Scientist: The target is a DUF3343 domain-containing protein from an Oscillospiraceae bacterium: MQRYCFTFRSITSAMQAQTLLKQAGIPAALMRTPSELRTHGCGYCLSVGEKSYFASESILMQGEKRYQKSYQRTEHGSWQEVEA

The starting nanobody, numbered sequentially, is: DVQLVESGGGLVQPGGSLRLSCAASESSFITGFMAWYRQGPGEQRELVAVISDDGNTYYADSVKGRFTISRDNAKNMVYLLMSNLRPEDTAVYYCNRNPSGPWGQGTQVTVSS

In silico complex, binder last:
Amino acid sequence: MQRYCFTFRSITSAMQAQTLLKQAGIPAALMRTPSELRTHGCGYCLSVGEKSYFASESILMQGEKRYQKSYQRTEHGSWQEVEA
Amino acid sequence: DVQLVESGGGLVQPGGSLRLSCAASESSFITGFMAWYRQGPGEQRELVAVISDDGNTYYADSVKGRFTISRDNAKNMVYLLMSNLRPEDTAVYYCNRNPSGPWGQGTQVTVSS
Repeated sequence: MQRYCFTFRSITSAMQAQTLLKQAGIPAALMRTPSELRTHGCGYCLSVGEKSYFASESILMQGEKRYQKSYQRTEHGSWQEVEA
Repeated sequence: DVQLVESGGGLVQPGGSLRLSCAASESSFITGFMAWYRQGPGEQRELVAVISDDGNTYYADSVKGRFTISRDNAKNMVYLLMSNLRPEDTAVYYCNRNPSGPWGQGTQVTVSS
């Protein structure tokens, strides 16, 4: 499991975001959002590696923000929201 | 971490071209994903273009078809070729790989008659 994830309300929006990241050469794994992160119906997430996070954030924020929230996996194995 | 130095900006007429350069300030490499951002007067910094190690590229819609990001791995350089420049392209341009880290001085691009 990679160290960052972006959450989405629908699988369609997650797949669209994944396609954008793939175009930029960023691998992103589509998965079900971990249960502790599910808020406001965000059941899907894209996980990316540490080296790809900032490029991914920038691409997915271009124009209209395409994801709900992003999270970083802590050293203790929990998730922490990435603040802007 | 590597300090990045932007150069190549200037004053140009609408329709003109400029090539911006991004270099390490020390003898280190630029590796991984690199990006150009810009910030106009009173505006938030916005993404312009991204390039991967493998040469894959992504462009903001506002610059697609007019700007080209490229890299020269032998020279450890990243470039932004800007063509058909418009007044709305006026901004300070920055290259970066970690926007949470420090930003360089940038290079000013001014498009006016």

Colleague: Every structure and binding outcome here is a prediction, with no measurement behind it.

Scientist: The first mutant has P99F and S100P in the nanobody's CDR3. P99 rests against target F54, which S100 only grazes. What happens?

Colleague: The predicted effect is strongly negative, with no reliable binding pose. The loop may depend on where its proline sits, though either mutation could be responsible.

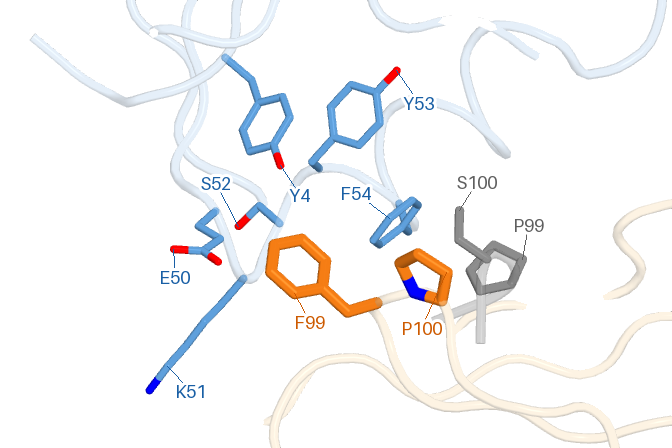
P99F and S100P overlaid on the earlier pose near target Y53 and F54, with old side chains gray, new ones orange and target residues blue. Only one of the repeated predictions is pictured each time, with dashes for its possible hydrogen bonds; the description keeps to bonds found in a majority of the models.

Scientist: What about N56Y and Y58D in CDR2? N56 touches target A24 and G25, and Y58 touches target A24 and I59.

Colleague: Strongly negative, by prediction. No convincing complex forms, perhaps because aspartate puts charge against nonpolar side chains, or because tyrosine crowds position 56.

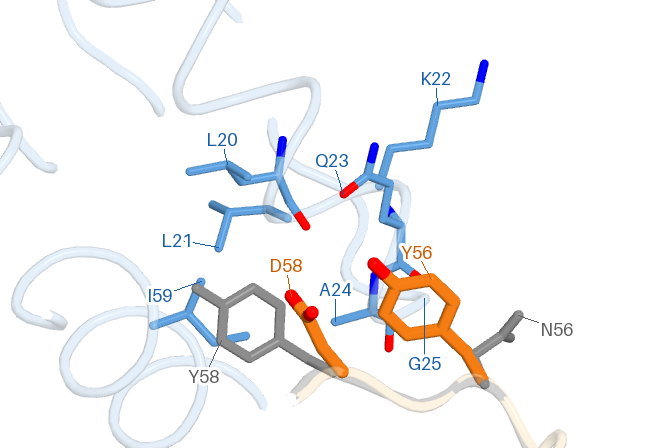
N56Y and Y58D overlaid on the earlier pose near target A24, G25 and I59.

Scientist: And F33L with Y59R? F33, in CDR1, lies against target I26, S52 and A55, while Y59 skims target Q62.

Colleague: The pair has a large negative predicted effect, leaving the pose uncertain. Branched leucine may fit poorly where the flat ring lay, but the arginine could also matter.

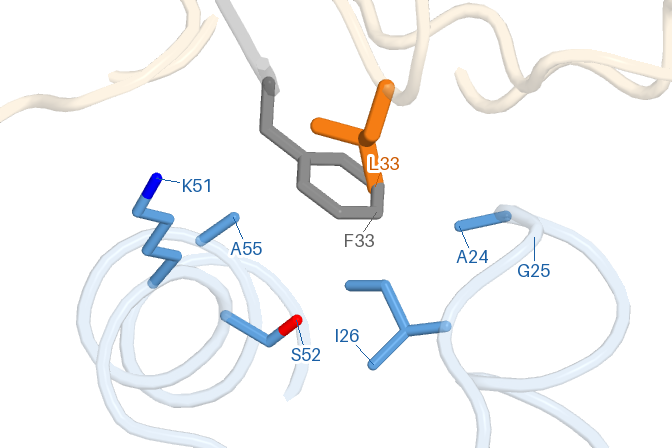
F33L near target I26, S52 and A55.

Scientist: Suppose P99, against target F54, alone becomes valine: P99V?

Colleague: The predicted effect is sharply negative, with no dependable pose. Valine is similarly small and nonpolar, so proline's ring and backbone constraint probably matter.

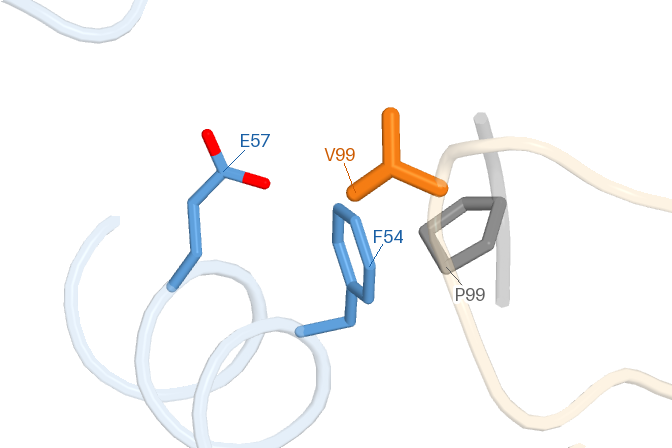
P99V overlaid on the earlier pose near target F54 and E57.

Scientist: What does F33P do to the contact with target I26, S52 and A55?

Colleague: Its predicted effect is positive, making this the reference, the design that later mutations build on. Proline keeps all three contacts. Nanobody T31 gains a hydrogen bond to target K51, nanobody S52 meets target G25, and Y37 reaches target F54 as N98 loses it. A compact, rigid residue may let the surfaces settle closer.

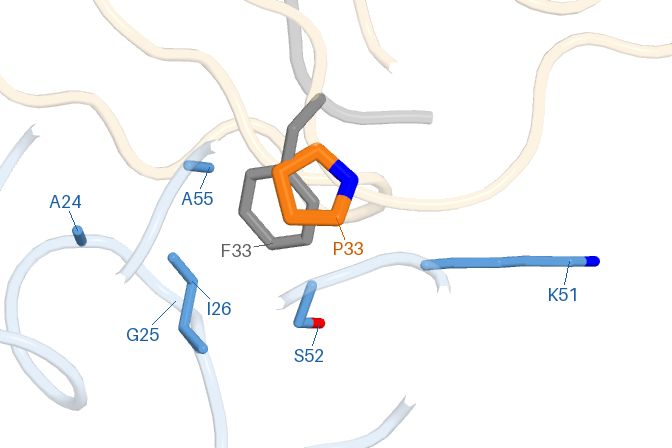
F33P beside target I26, S52 and A55.

Scientist: Next, T31E and G32Y? T31 has that hydrogen bond to target K51, which G32 just brushes.

Colleague: The predicted effect is neutral, so the reference stays. Both new residues lie against K51, and E31 forms a salt bridge with it. N98 regains target F54, but Y37 and N96 lose it, and P33 loses target I26. Gains and losses may cancel.

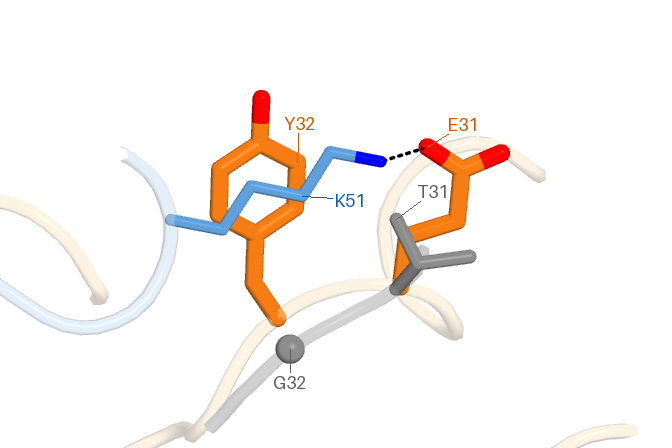
T31E and G32Y beside target K51.

Scientist: How about P33L with S52T? P33 touches target I26, S52 and A55, and the nanobody's S52 sits against target G25.

Colleague: A strongly negative effect is predicted, without a settled pose. Both mutations add bulk where the fit may be tight.

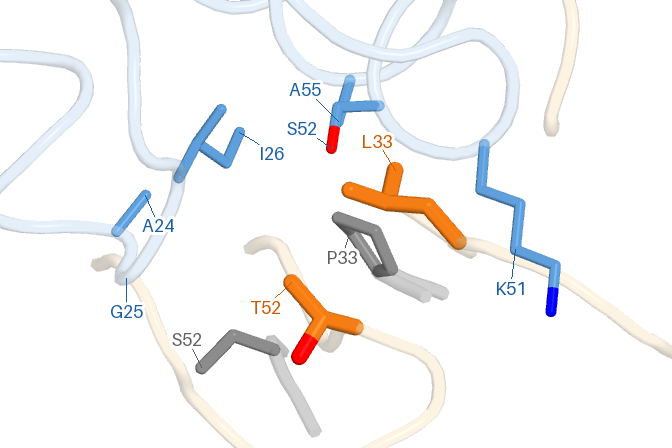
P33L and S52T near target G25, I26 and A55.

Scientist: And S52Y with T57S? Besides serine's contact with target G25, T57 lightly touches target Q23 and A24.

Colleague: The prediction is heavily negative, with no clear docking. I suspect tyrosine lacks room against the target backbone, though it isn't changed alone.

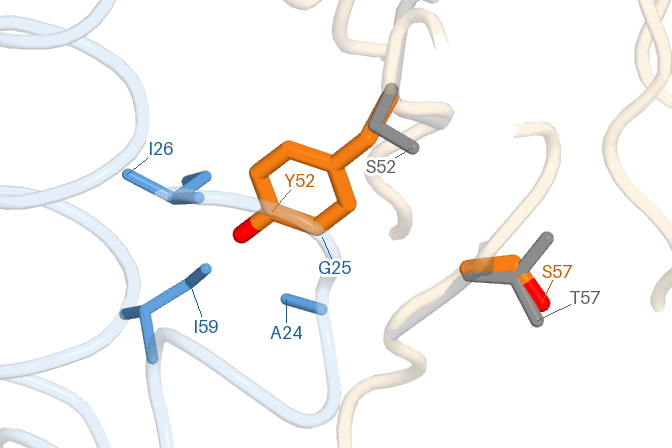
S52Y and T57S overlaid on the earlier pose near target A24, G25 and I26.

Scientist: What of T31N and D54E? T31 hydrogen-bonds to target K51, and nanobody D54 grazes target G25.

Colleague: Here the predicted effect is negative. N31 hardly reaches K51, and E54 makes no lasting contact. The lost hydrogen bond is a plausible cause.

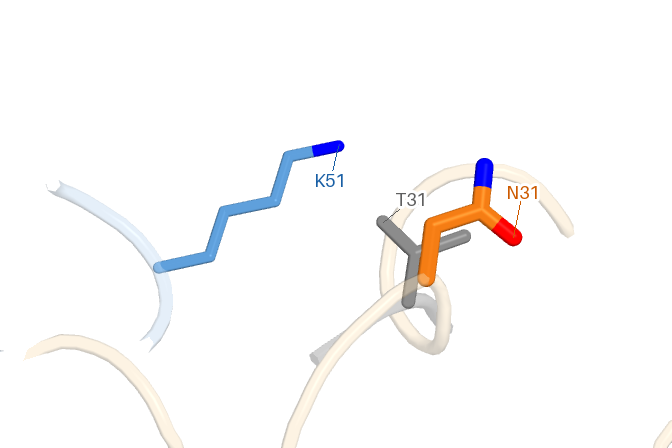
T31N near target K51.

Scientist: Then S52L and P99D, at the contacts with target G25 and F54 respectively?

Colleague: Their predicted effect is very negative, and no pose is trustworthy. Leucine may crowd G25, while aspartate is a poor partner for an aromatic ring.

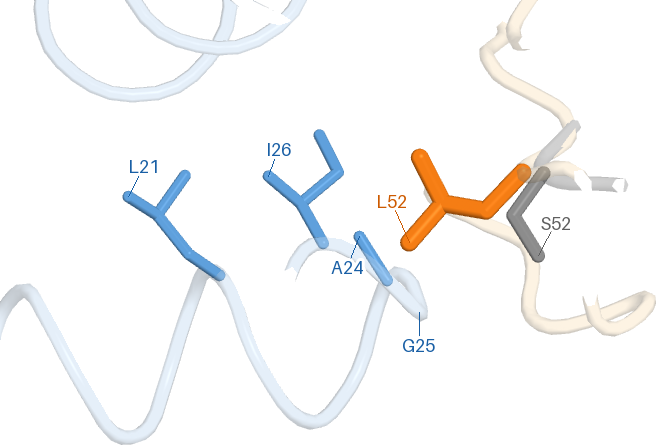
S52L overlaid on the earlier pose near target A24, G25 and I26.

Scientist: What about G32Y by itself, where glycine scarcely meets target K51?

Colleague: It comes out neutral in the prediction and isn't kept. Tyrosine lies against K51, but P33, L47 and N96 lose target I26, Q62 and F54 respectively, which may offset the gain.

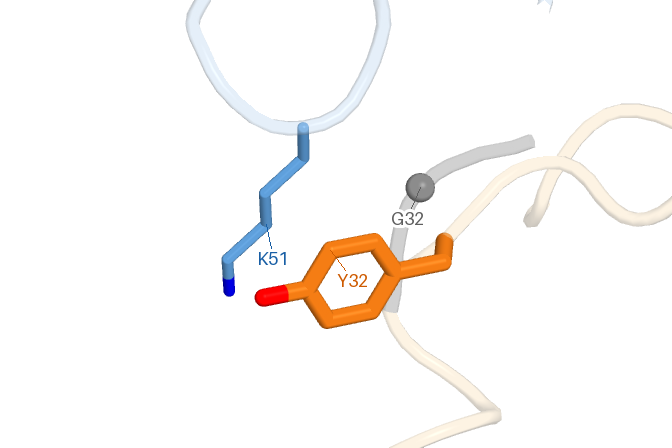
G32Y beside target K51.

Scientist: And D54V with P99F? D54 is at the edge of target G25, and P99 is against target F54.

Colleague: The predicted effect is strongly negative. No credible pose emerges, consistent with the other mutants that replace P99, so valine's share is unclear.

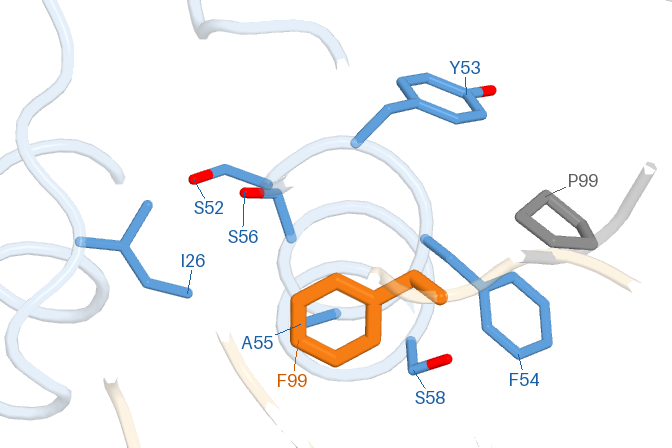
P99F overlaid on the earlier pose near target Y53, F54 and A55.

Scientist: How do Y58D and N96H fare? In the reference, Y58 covers target L20, I59 and Q62, and N96 touches target F54.

Colleague: They have a large negative predicted effect, with the placement unresolved. Aspartate probably suits that largely nonpolar patch poorly, though histidine may contribute.

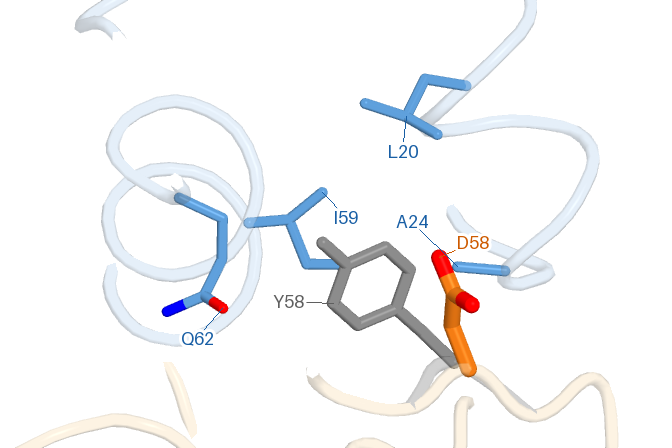
Y58D overlaid on the earlier pose near target L20, I59 and Q62.

Scientist: What about S52Y and D54E? The serine contacts target G25, and the aspartate only skims it.

Colleague: Sharply negative is the prediction, with no stable pose. Every enlargement of nanobody S52 has gone this way, suggesting little space, although each came with another mutation.

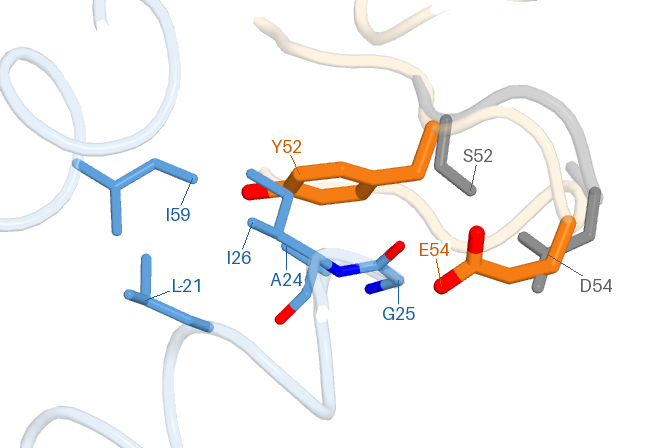
S52Y and D54E overlaid on the earlier pose near target A24, G25 and I26.

Scientist: And P33R, replacing the proline against target I26, S52 and A55?

Colleague: The predicted effect is strongly negative, and no firm pose remains. A long, charged side chain probably fits badly on this fairly nonpolar spot near target K51.

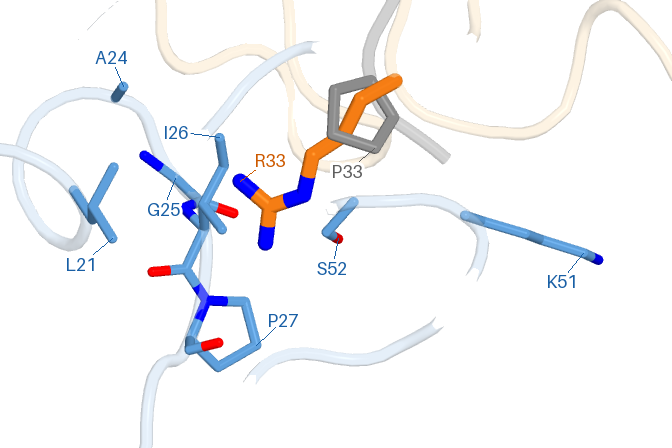
P33R overlaid on the earlier pose near target I26, K51 and S52.

Scientist: What happens with G32Y and N56G? G32 brushes target K51, and N56 rests on target A24 and G25.

Colleague: Together they have a positive predicted effect and become the reference. Y32 lies against K51, while G56 only skims target Q23, A24 and G25. N98 regains target F54, but P33, Y37 and L47 lose target I26, F54 and Q62 respectively. Since G32Y alone is neutral, N56G seems to make the difference, perhaps with tyrosine's help. The contacts don't explain why, though glycine may relieve crowding.

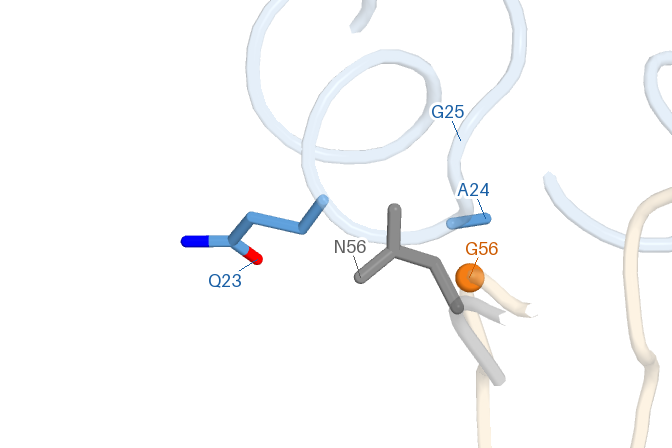
N56G beside target Q23, A24 and G25.

Scientist: Now G56W and Y58N? G56 skims target Q23 to G25, and Y58 touches target I59 and Q62.

Colleague: The effect is predicted to be strongly negative, with no reliable complex. Tryptophan may be too bulky there, and asparagine gives up the ring covering I59.

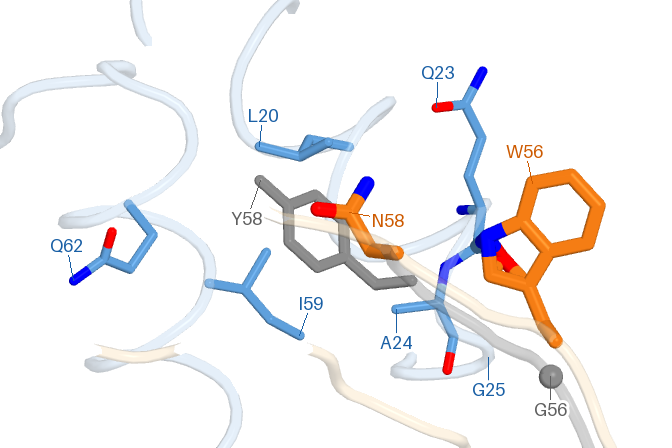
G56W and Y58N near target A24, G25, I59 and Q62.

Scientist: And I30S with S100R? I30 has no consistent target contact, and S100 grazes target F54.

Colleague: The predicted effect is positive, and both are kept. R100 lies against target F54 and A84, forms a salt bridge with target E57 and hydrogen-bonds to the backbone of target E83. L47 regains target Q62, and Y58 hydrogen-bonds to it. S30 stays out of contact, so arginine is the likelier cause, though neither is tried alone.

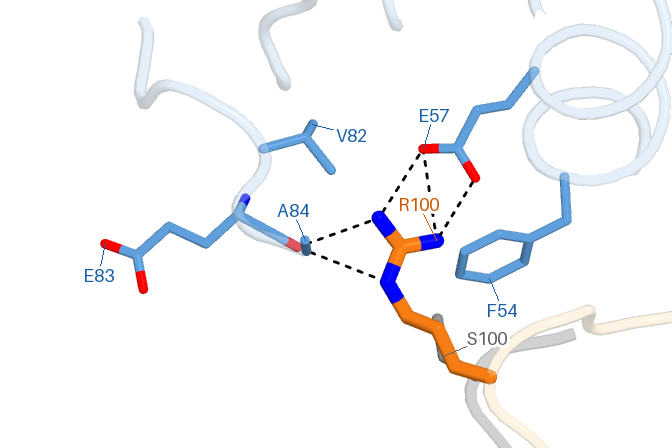
S100R among target F54, E57, E83 and A84.

Scientist: Which design is best overall?

Colleague: That one, with I30S, G32Y, F33P, N56G and S100R. It has a confident modelled interface and is predicted to bind far better than the start: DVQLVESGGGLVQPGGSLRLSCAASESSFSTYPMAWYRQGPGEQRELVAVISDDGGTYYADSVKGRFTISRDNAKNMVYLLMSNLRPEDTAVYYCNRNPRGPWGQGTQVTVSS

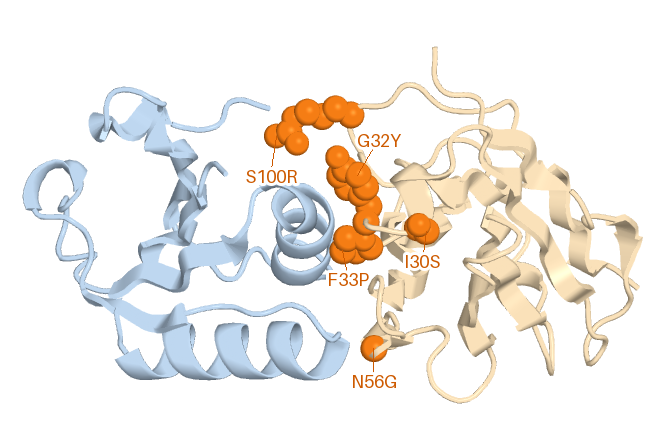
The final complex, with the target pale blue, the nanobody pale orange and side chains that differ from the start as orange spheres.

Scientist: So what does this target want from a binder?

Colleague: The predictions favor covering its helical surface from K51 to Q62. Target F54 takes N98, P99 and R100, whose long, positive side chain also reaches target E57 and the tail. Target S52 and A55 suit a compact proline at 33, and target K51 suits a hydrogen-bonding or acidic partner at 31. Target S58, I59 and Q62 meet aromatic and nonpolar groups from Y37, L47, V50, Y58 and A60, with both tyrosines adding hydrogen bonds. Opposite target A24 and G25, small residues are favored: serine at 52, which hydrogen-bonds to the A24 backbone, and glycine at 56.

The predictions argue against replacing P99 or putting arginine at 33. Less certainly, since the evidence comes from paired mutations, they disfavor leucine at 33, bulk at 52 or 56, and small polar or charged replacements for Y58.